Designing a minibinder against a cystatin domain protein from Fistulifera solaris

Our target was a cystatin domain-containing protein from the diatom Fistulifera solaris, and the sequence used may represent just one domain of it. The binding site brought together part of a helix, a stretch near the N-terminus, and two loops with their adjoining strands.

Here is the target sequence: MVGGFSEIEKPEENPMLQGVTEYVQTQLPLQNQRYSFDSKKASELHLRVVQSFQQVVAGMNYRILYAVENTEGKLKGAFKVQVYDRFGDVSVTTWDDEVSVSEVSNILAGQSKLSSTDFKG

And here is the starting design, a minibinder of 92 residues: MTRRMRELEQLLELLEELARAMRGGRNPERAEQLYRFLRRFIRFLRRKIDDDDDDDDEERYEFYRELYRRALDIKDDFLEILEEAEEEDDDQ

Backbone model:
């Protein structure tokens, strides 16, 4: 858990994060406390990477702050995850739904920023 | 060489070891997972090469180019592994 995470620049353009995000999208209705009760609603939402960190291990660990948006692009929620990508064998190791919409809005507006230590891990 | 560059080289070295372990292909689903990961890693390296338009650090540019070349070699290995698995299915 100690150190070794580096912030990902331009996370929206990172192909490895794109693959991880596709996986998290499929797991959202299955594993996430907040969205696991209604798979139809979860399928109408999409994830936007707000901020992310990576750590090379035997594979890659990611700490990601997601914004949850509807099809019109309106912010409907947010959560943090830690994801382990074992060379294509991906798993979500931690879900953290204790992220407020106002916190995400401040980050998107450039008024605040997470550190890698702001994740439960 | 920066810590980040060293970490990416370590990731590639692990991937090379996995490619060697997958020869003799008894797990095509796992090989496909590794191949998809590799394709994304190759695209990542290509973008790093293309984004190095600052050209202040020729050593960093050459490092990413070398990792890219090595990743392409692993891709060839995985294509052989996947193609060989397909031929065995056709023979059955």
């Amino acid at each position: 858990m100690v150190g070794g995470f580096s912030e990902i620049e331009k996370p929206e353009e990172n192909p490895m994060l794109q693959g991880v995000t596709e996986y998290v999208q499929t797991q959202l209705p299955l594993q996430n406390q907040r969205y696991s009760f209604d798979s139809k609603k979860a399928s109408e939402l999409h994830l936007r990477v707000v901020q992310s960190f990576q750590q090379v291990v035997a594979g890659m660990n990611y700490r990601i702050l997601y914004a949850v948006e509807n099809t019109e692009g309106k912010l409907k929620g947010a959560f943090k995850v830690q994801v382990y990508d074992r060379f294509g064998d991906v798993s979500v190791t931690t879900w953290d739904d204790e992220v407020s919409v106002s916190e995400v809005s401040n980050i998107l507006a450039g008024q605040s920023k997470l550190s890698s230590t702001d994740f439960k891990g | 060489m920066t810590r980040r560059m060293r970490e990416l080289e370590q990731l590639l070295e692990l991937l090379e070891e996995l490619a060697r372990a997958m020869r003799g292909g008894r797990n095509p689903e796992r090989a496909e997972q590794l191949y998809r990961f590799l394709r994304r890693f190759i695209r990542f390296l290509r973008r790093k090469i293309d984004d190095d338009d600052d050209d202040d650090d020729e050593e960093r540019y050459e490092f990413y180019r070398e990792l890219y070349r090595r990743a392409l070699d692993i891709k060839d290995d995985f294509l052989e592994i996947l193609e060989e698995a397909e031929e065995e299915d056709d023979d059955q």

At the outset, the binder met this site with two helices. Its first helix lay against the target's G4, V56, G59 and F87. Its second ran from the target's D85 to D89 segment across to the target helix around P15 and M16.

All structures and binding effects described here were computed, and none was measured in a laboratory. A script chose each substitution and made it on the best design so far, which we will call the current lead.

1. The first candidate carried L18Y, in the binder's first helix, and its predicted binding was weaker than that of the starting design. Leucine had rested against the target's F87, and tyrosine did the same. Pairing two aromatic rings can be favorable, but the larger, more rigid side chain may have fitted less well here. The starting design remained the current lead.

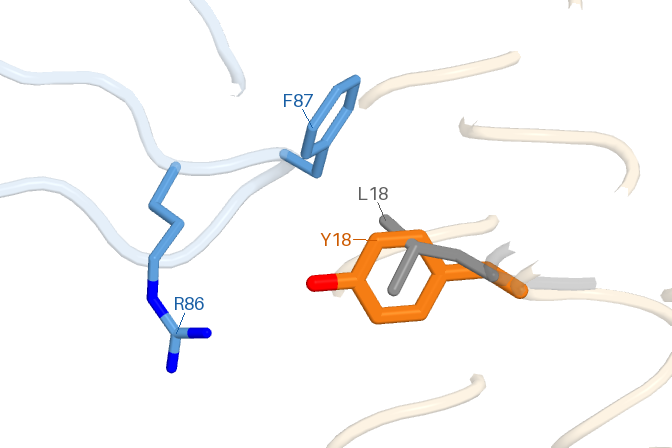
L18Y beside the target's R86 and F87, with the old side chain in gray, the new one in orange and target residues in blue. Each close-up shows one of several predicted models, with close polar atoms joined by dashes; the text goes by what most predictions agree on, which may be fewer bonds.

2. Next came L15I, one turn earlier on the same helix, which was predicted to be tolerated, with no real gain or loss. Both side chains touched the target's F87. Leucine and isoleucine are alike in size and hydrophobicity, and this position seemed indifferent to where the chain branched. The substitution was not carried forward.

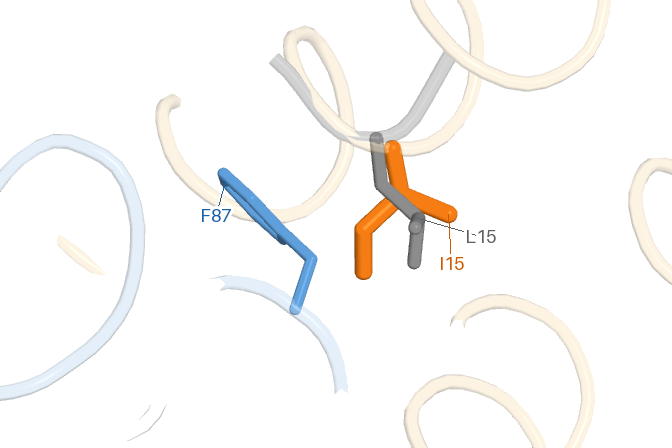
L15I shown with the target's F87.

3. With L11R, also in the first helix, predicted binding became far weaker. Leucine had nestled among the target's V56, G59 and F87, spanning the two loops. Arginine gave up those contacts and touched the target's M60 instead. The likely explanation was that a long, charged side chain could not replace a compact hydrocarbon on this nonpolar patch. Leucine stayed.

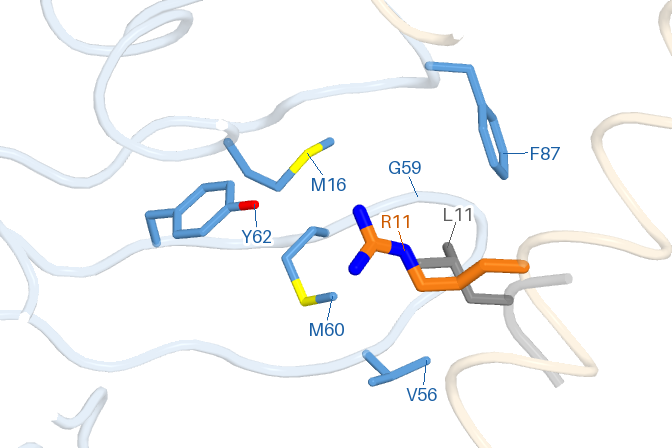
L11R among the target's M16, V56, G59, M60, Y62 and F87.

4. The candidate with E7M, near the start of the first helix, was expected to be a weaker binder than the current lead. Glutamate had lain against the target's V56, and so did methionine. We might have thought a hydrophobic residue the better partner for valine, and the contacts did not explain the loss. Glutamate was retained.

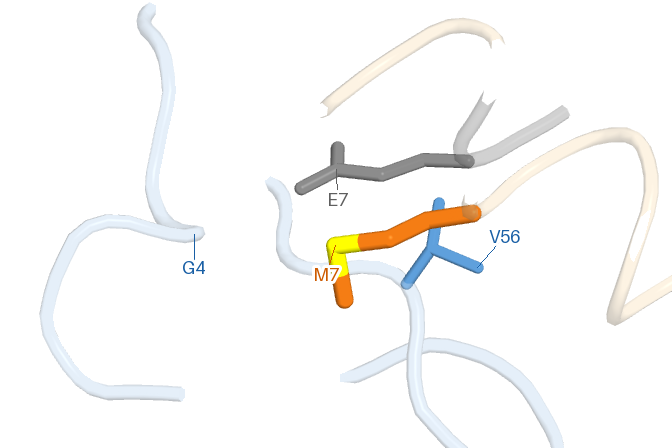
E7M near the target's G4 and V56.

5. In the binder's second helix, L34I was predicted to be advantageous. The side chain leaned on the target's F87 both before and after the change. Isoleucine branches closer to the backbone, which may have given a snugger fit against the ring, although the contacts themselves showed no difference. This candidate became the current lead, and I34 was carried forward.

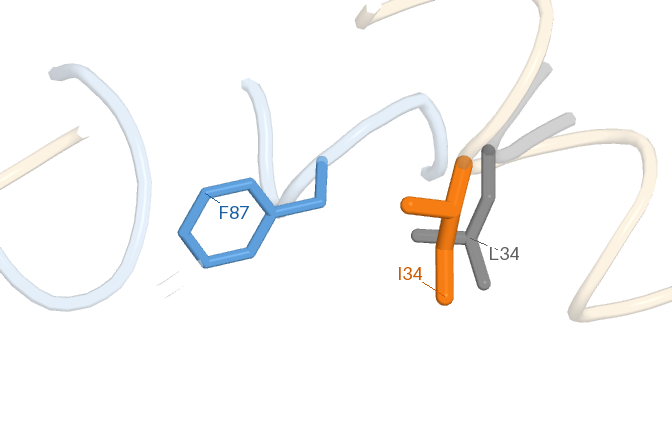
L34I next to the target's F87.

6. R30I, a turn earlier in the second helix, was predicted to be severely damaging. Arginine had donated hydrogen bonds to the backbone of the target's R86 and F87, despite lying near the positive charge of R86. With isoleucine, the binder could not be placed on the target with any confidence. A hydrocarbon side chain cannot make those bonds, so the substitution probably removed an anchor. It was discarded.

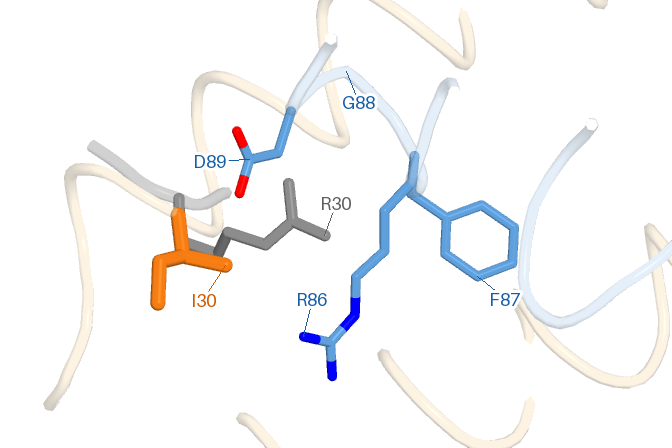
R30I with the target's R86, F87, G88 and D89.

7. Farther along the second helix, R47K left predicted binding about the same. Arginine had formed a hydrogen bond to the backbone of the target's E13 and rested on its P15. Lysine touched both residues but made no such bond, and the binder's D51 now came close to the like-charged E13. These shifts at the edge of the site apparently mattered little in sum, and the current lead was unchanged.

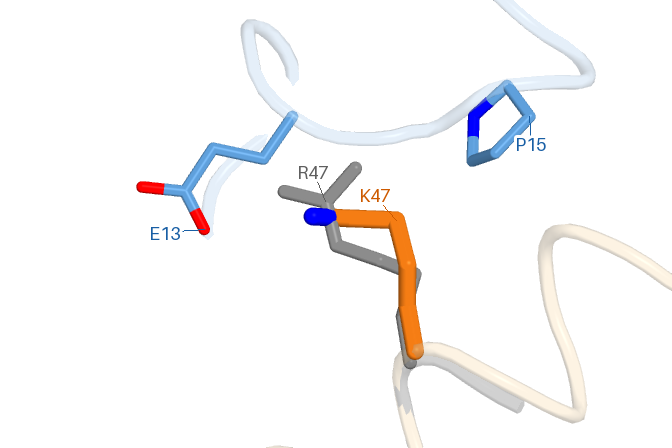
R47K alongside the target's E13 and P15.

8. Another arginine-to-lysine substitution in that helix, R30K, gave a candidate expected to be a much weaker binder. The hydrogen bonds to the backbone of the target's R86 and F87 disappeared, and lysine only grazed the target's D89. Positive charge alone was evidently not enough. Together with R30I, this suggested that the position depended on arginine's reach and on its guanidinium group, which can donate several hydrogen bonds at once. R30 stayed.

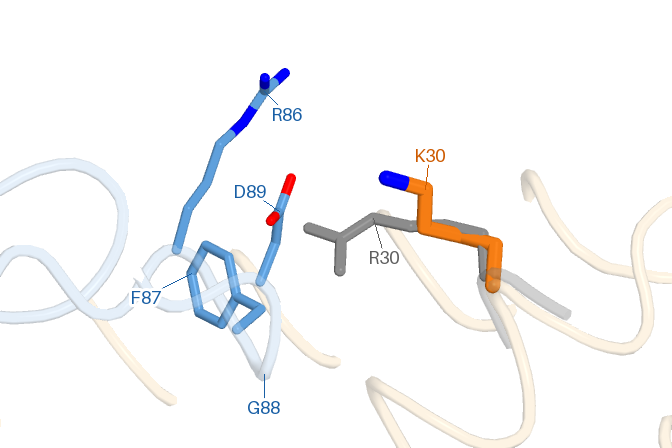
R30K beside the target segment from R86 to D89.

9. F44Y, in the second helix, was predicted to be tolerated, performing about as well as the current lead. Phenylalanine in that design covered the target's N14, P15 and M16, and tyrosine covered the same residues. Elsewhere, the binder's R4 gained a hydrogen bond to the target's S6. The shared ring presumably did the work at position 44, with room to spare for a hydroxyl group. The substitution was not kept.

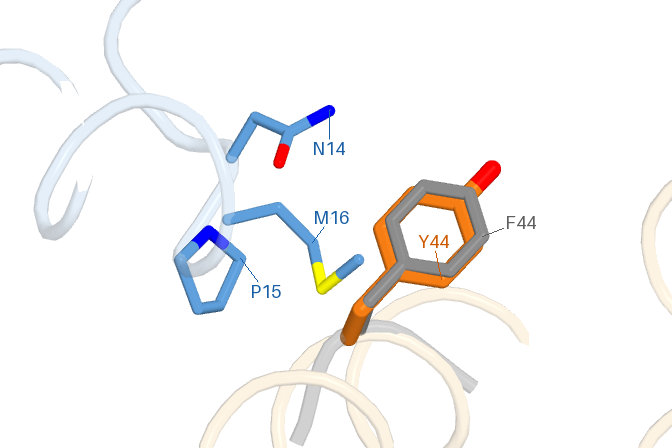
F44Y with the target's N14, P15 and M16.

10. Predicted binding was far weaker with F37L, in the middle of the second helix. Phenylalanine had touched the target's M16, D85 and F87, linking the helical part of the site to the region around F87. The leucine candidate had no reliably modelled binding arrangement, so its contacts could not be read. Leucine is hydrophobic too, but it probably lacked the reach and broad, flat face needed to span that gap. The current lead kept F37.

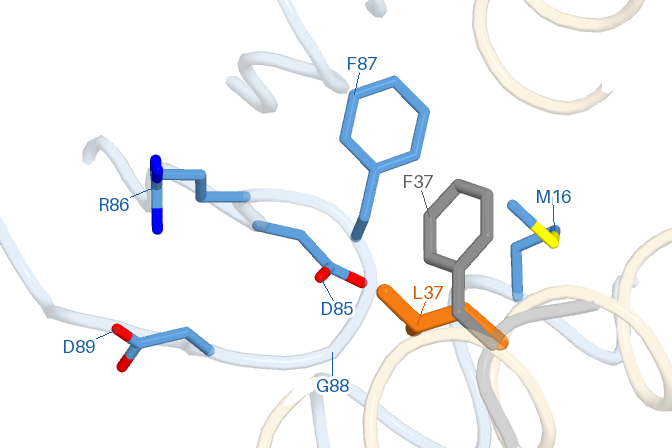
F37L, with the variant overlaid on the earlier design's pose, shown with the target's M16 and D85 to D89.

11. L18Y then appeared again in the first helix, this time on the design carrying I34, and it was predicted to be damaging. Tyrosine preserved leucine's contact with the target's F87. Meanwhile, the binder's L14 gained a contact with the target's A58, and the binder's R4 lost a hydrogen bond to the backbone of the target's E7. The same result on two backgrounds suggested that tyrosine itself was the poorer fit, and L18 was retained.

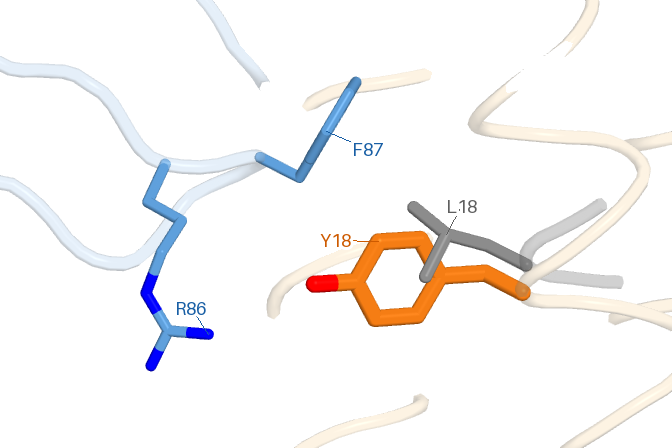
L18Y near the target's R86 and F87.

12. The candidate with Q33R, in the second helix, was expected to bind about as well as the current lead. Glutamine had lain against the target's G88 and D89, and arginine kept these contacts while adding a salt bridge to D89. One possible reason this brought no gain is that charged groups already interact well with water, so pairing them can yield little. The substitution was set aside.

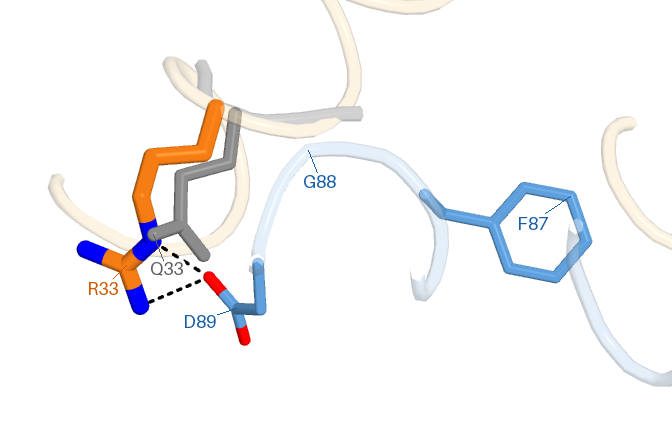
Q33R alongside the target's F87, G88 and D89.

13. R47A cut a long side chain in the second helix down to a methyl group, and predicted binding was essentially unchanged. The hydrogen bond to the backbone of the target's E13 and the contact with its P15 both vanished, leaving alanine with no consistent partner. As with R47K, the inference was that this arginine contributed little, however convincing its contacts looked. The current lead stayed as it was.

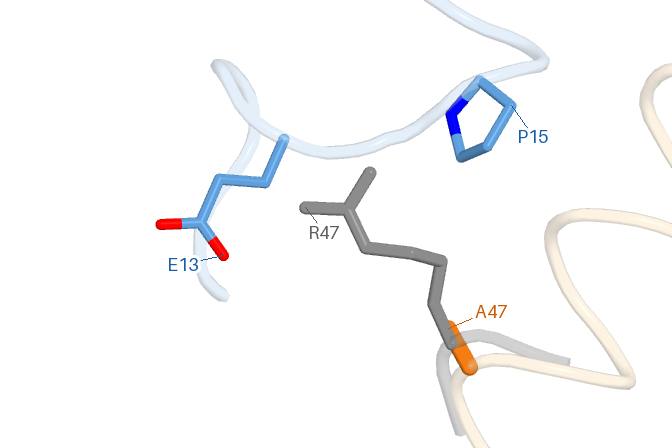
R47A shown with the target's E13 and P15.

14. Back in the first helix, L14Q made predicted binding stronger. Leucine had simply touched the target's F87. Glutamine preserved that contact and added hydrogen bonds to the backbone of the target's V57 and G59. It seems to have suited a spot where an aromatic ring lay beside available loop backbone, with its amide satisfying polar groups that leucine could not. This candidate, carrying both Q14 and I34, became the current lead.

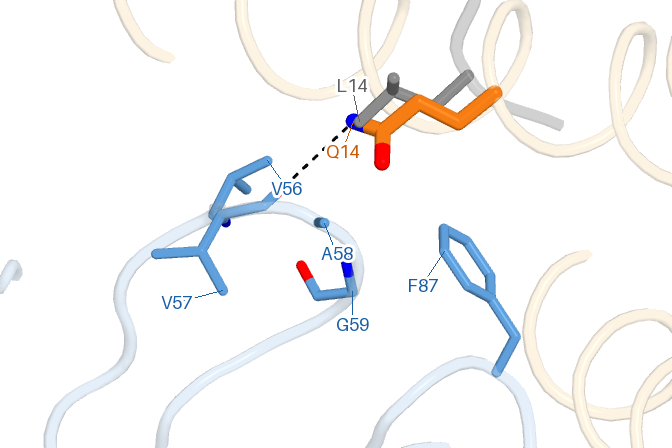
L14Q with the target's V56, V57, A58, G59 and F87.

15. At the N-terminal end of the first helix, R3Q was predicted to be neutral. In the current lead, arginine formed a hydrogen bond to the target's S6, whereas glutamine merely brushed the target's G3. The binder's F37 also lost its contact with the target's G88. Neither lost interaction appeared essential, but the candidate offered no advantage and was not carried forward.

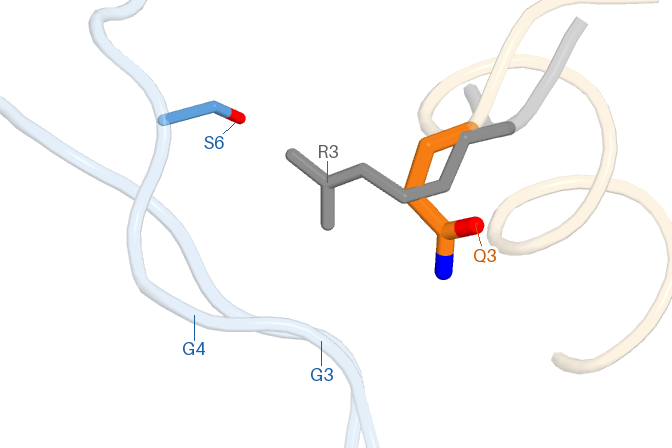
R3Q near the target's G3, G4 and S6.

16. Q33N shortened a side chain in the second helix by one carbon, and predicted binding stayed level with the current lead. Glutamine had touched the target's G88 and D89, while asparagine touched G88 and formed a hydrogen bond to D89. The binder's R30 gained a salt bridge with that aspartate, but its I34 lost contact with the target's F87, and its F37 with the target's G88. Gains and losses may have cancelled, and Q33 stayed.

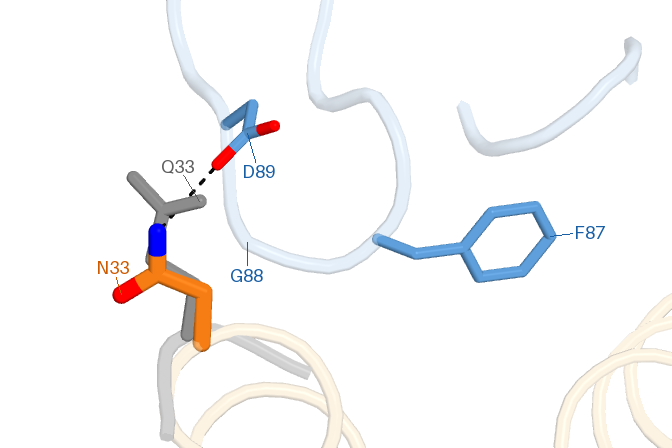
Q33N beside the target's F87, G88 and D89.

The best design overall was therefore candidate 14, which combined L34I and L14Q. It was expected to be a far stronger binder than the starting design, and its interface was modelled with confidence.

Here is its sequence: MTRRMRELEQLLEQLEELARAMRGGRNPERAEQIYRFLRRFIRFLRRKIDDDDDDDDEERYEFYRELYRRALDIKDDFLEILEEAEEEDDDQ

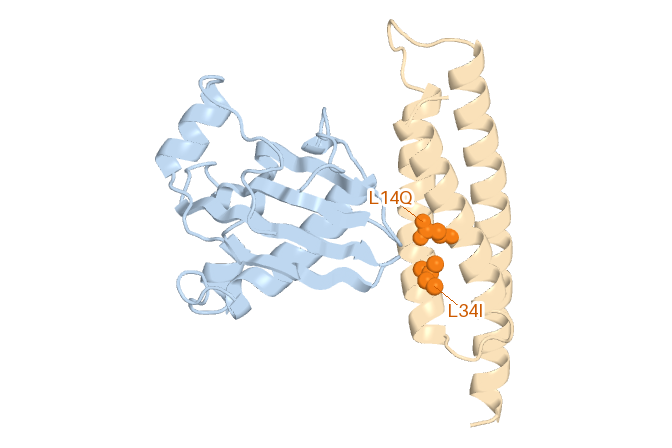
The whole final complex, with the target in pale blue, the binder in pale orange, and the changed side chains Q14 and I34 as orange spheres.

So what did this target want from a binder? The predictions favored a well-fitted nonpolar surface around the target's F87, supplied by the binder's L11, L15, L18, I34 and F37. Shape appeared to matter as well as hydrophobicity. Isoleucine was preferred to leucine at position 34, either served at 15, and position 37 called for the large ring that also reached the target's M16.

Around that core, the predictions favored side chains that formed hydrogen bonds to the backbone of the target's loops: arginine at binder position 30 for R86 and F87, and glutamine at binder position 14 for V57 and G59. Binder positions 3, 33, 44 and 47 accepted the substitutions tried without benefit, even when a salt bridge was added. The binder's R40, F41 and R43 contacted the target helix but were never varied, so their importance remained untested.

The binder substitutions to avoid, by these predictions, were tyrosine at 18 and methionine at 7 and, above all, a charged arginine at 11, the smaller leucine at 37, and the loss of arginine at 30, even to lysine.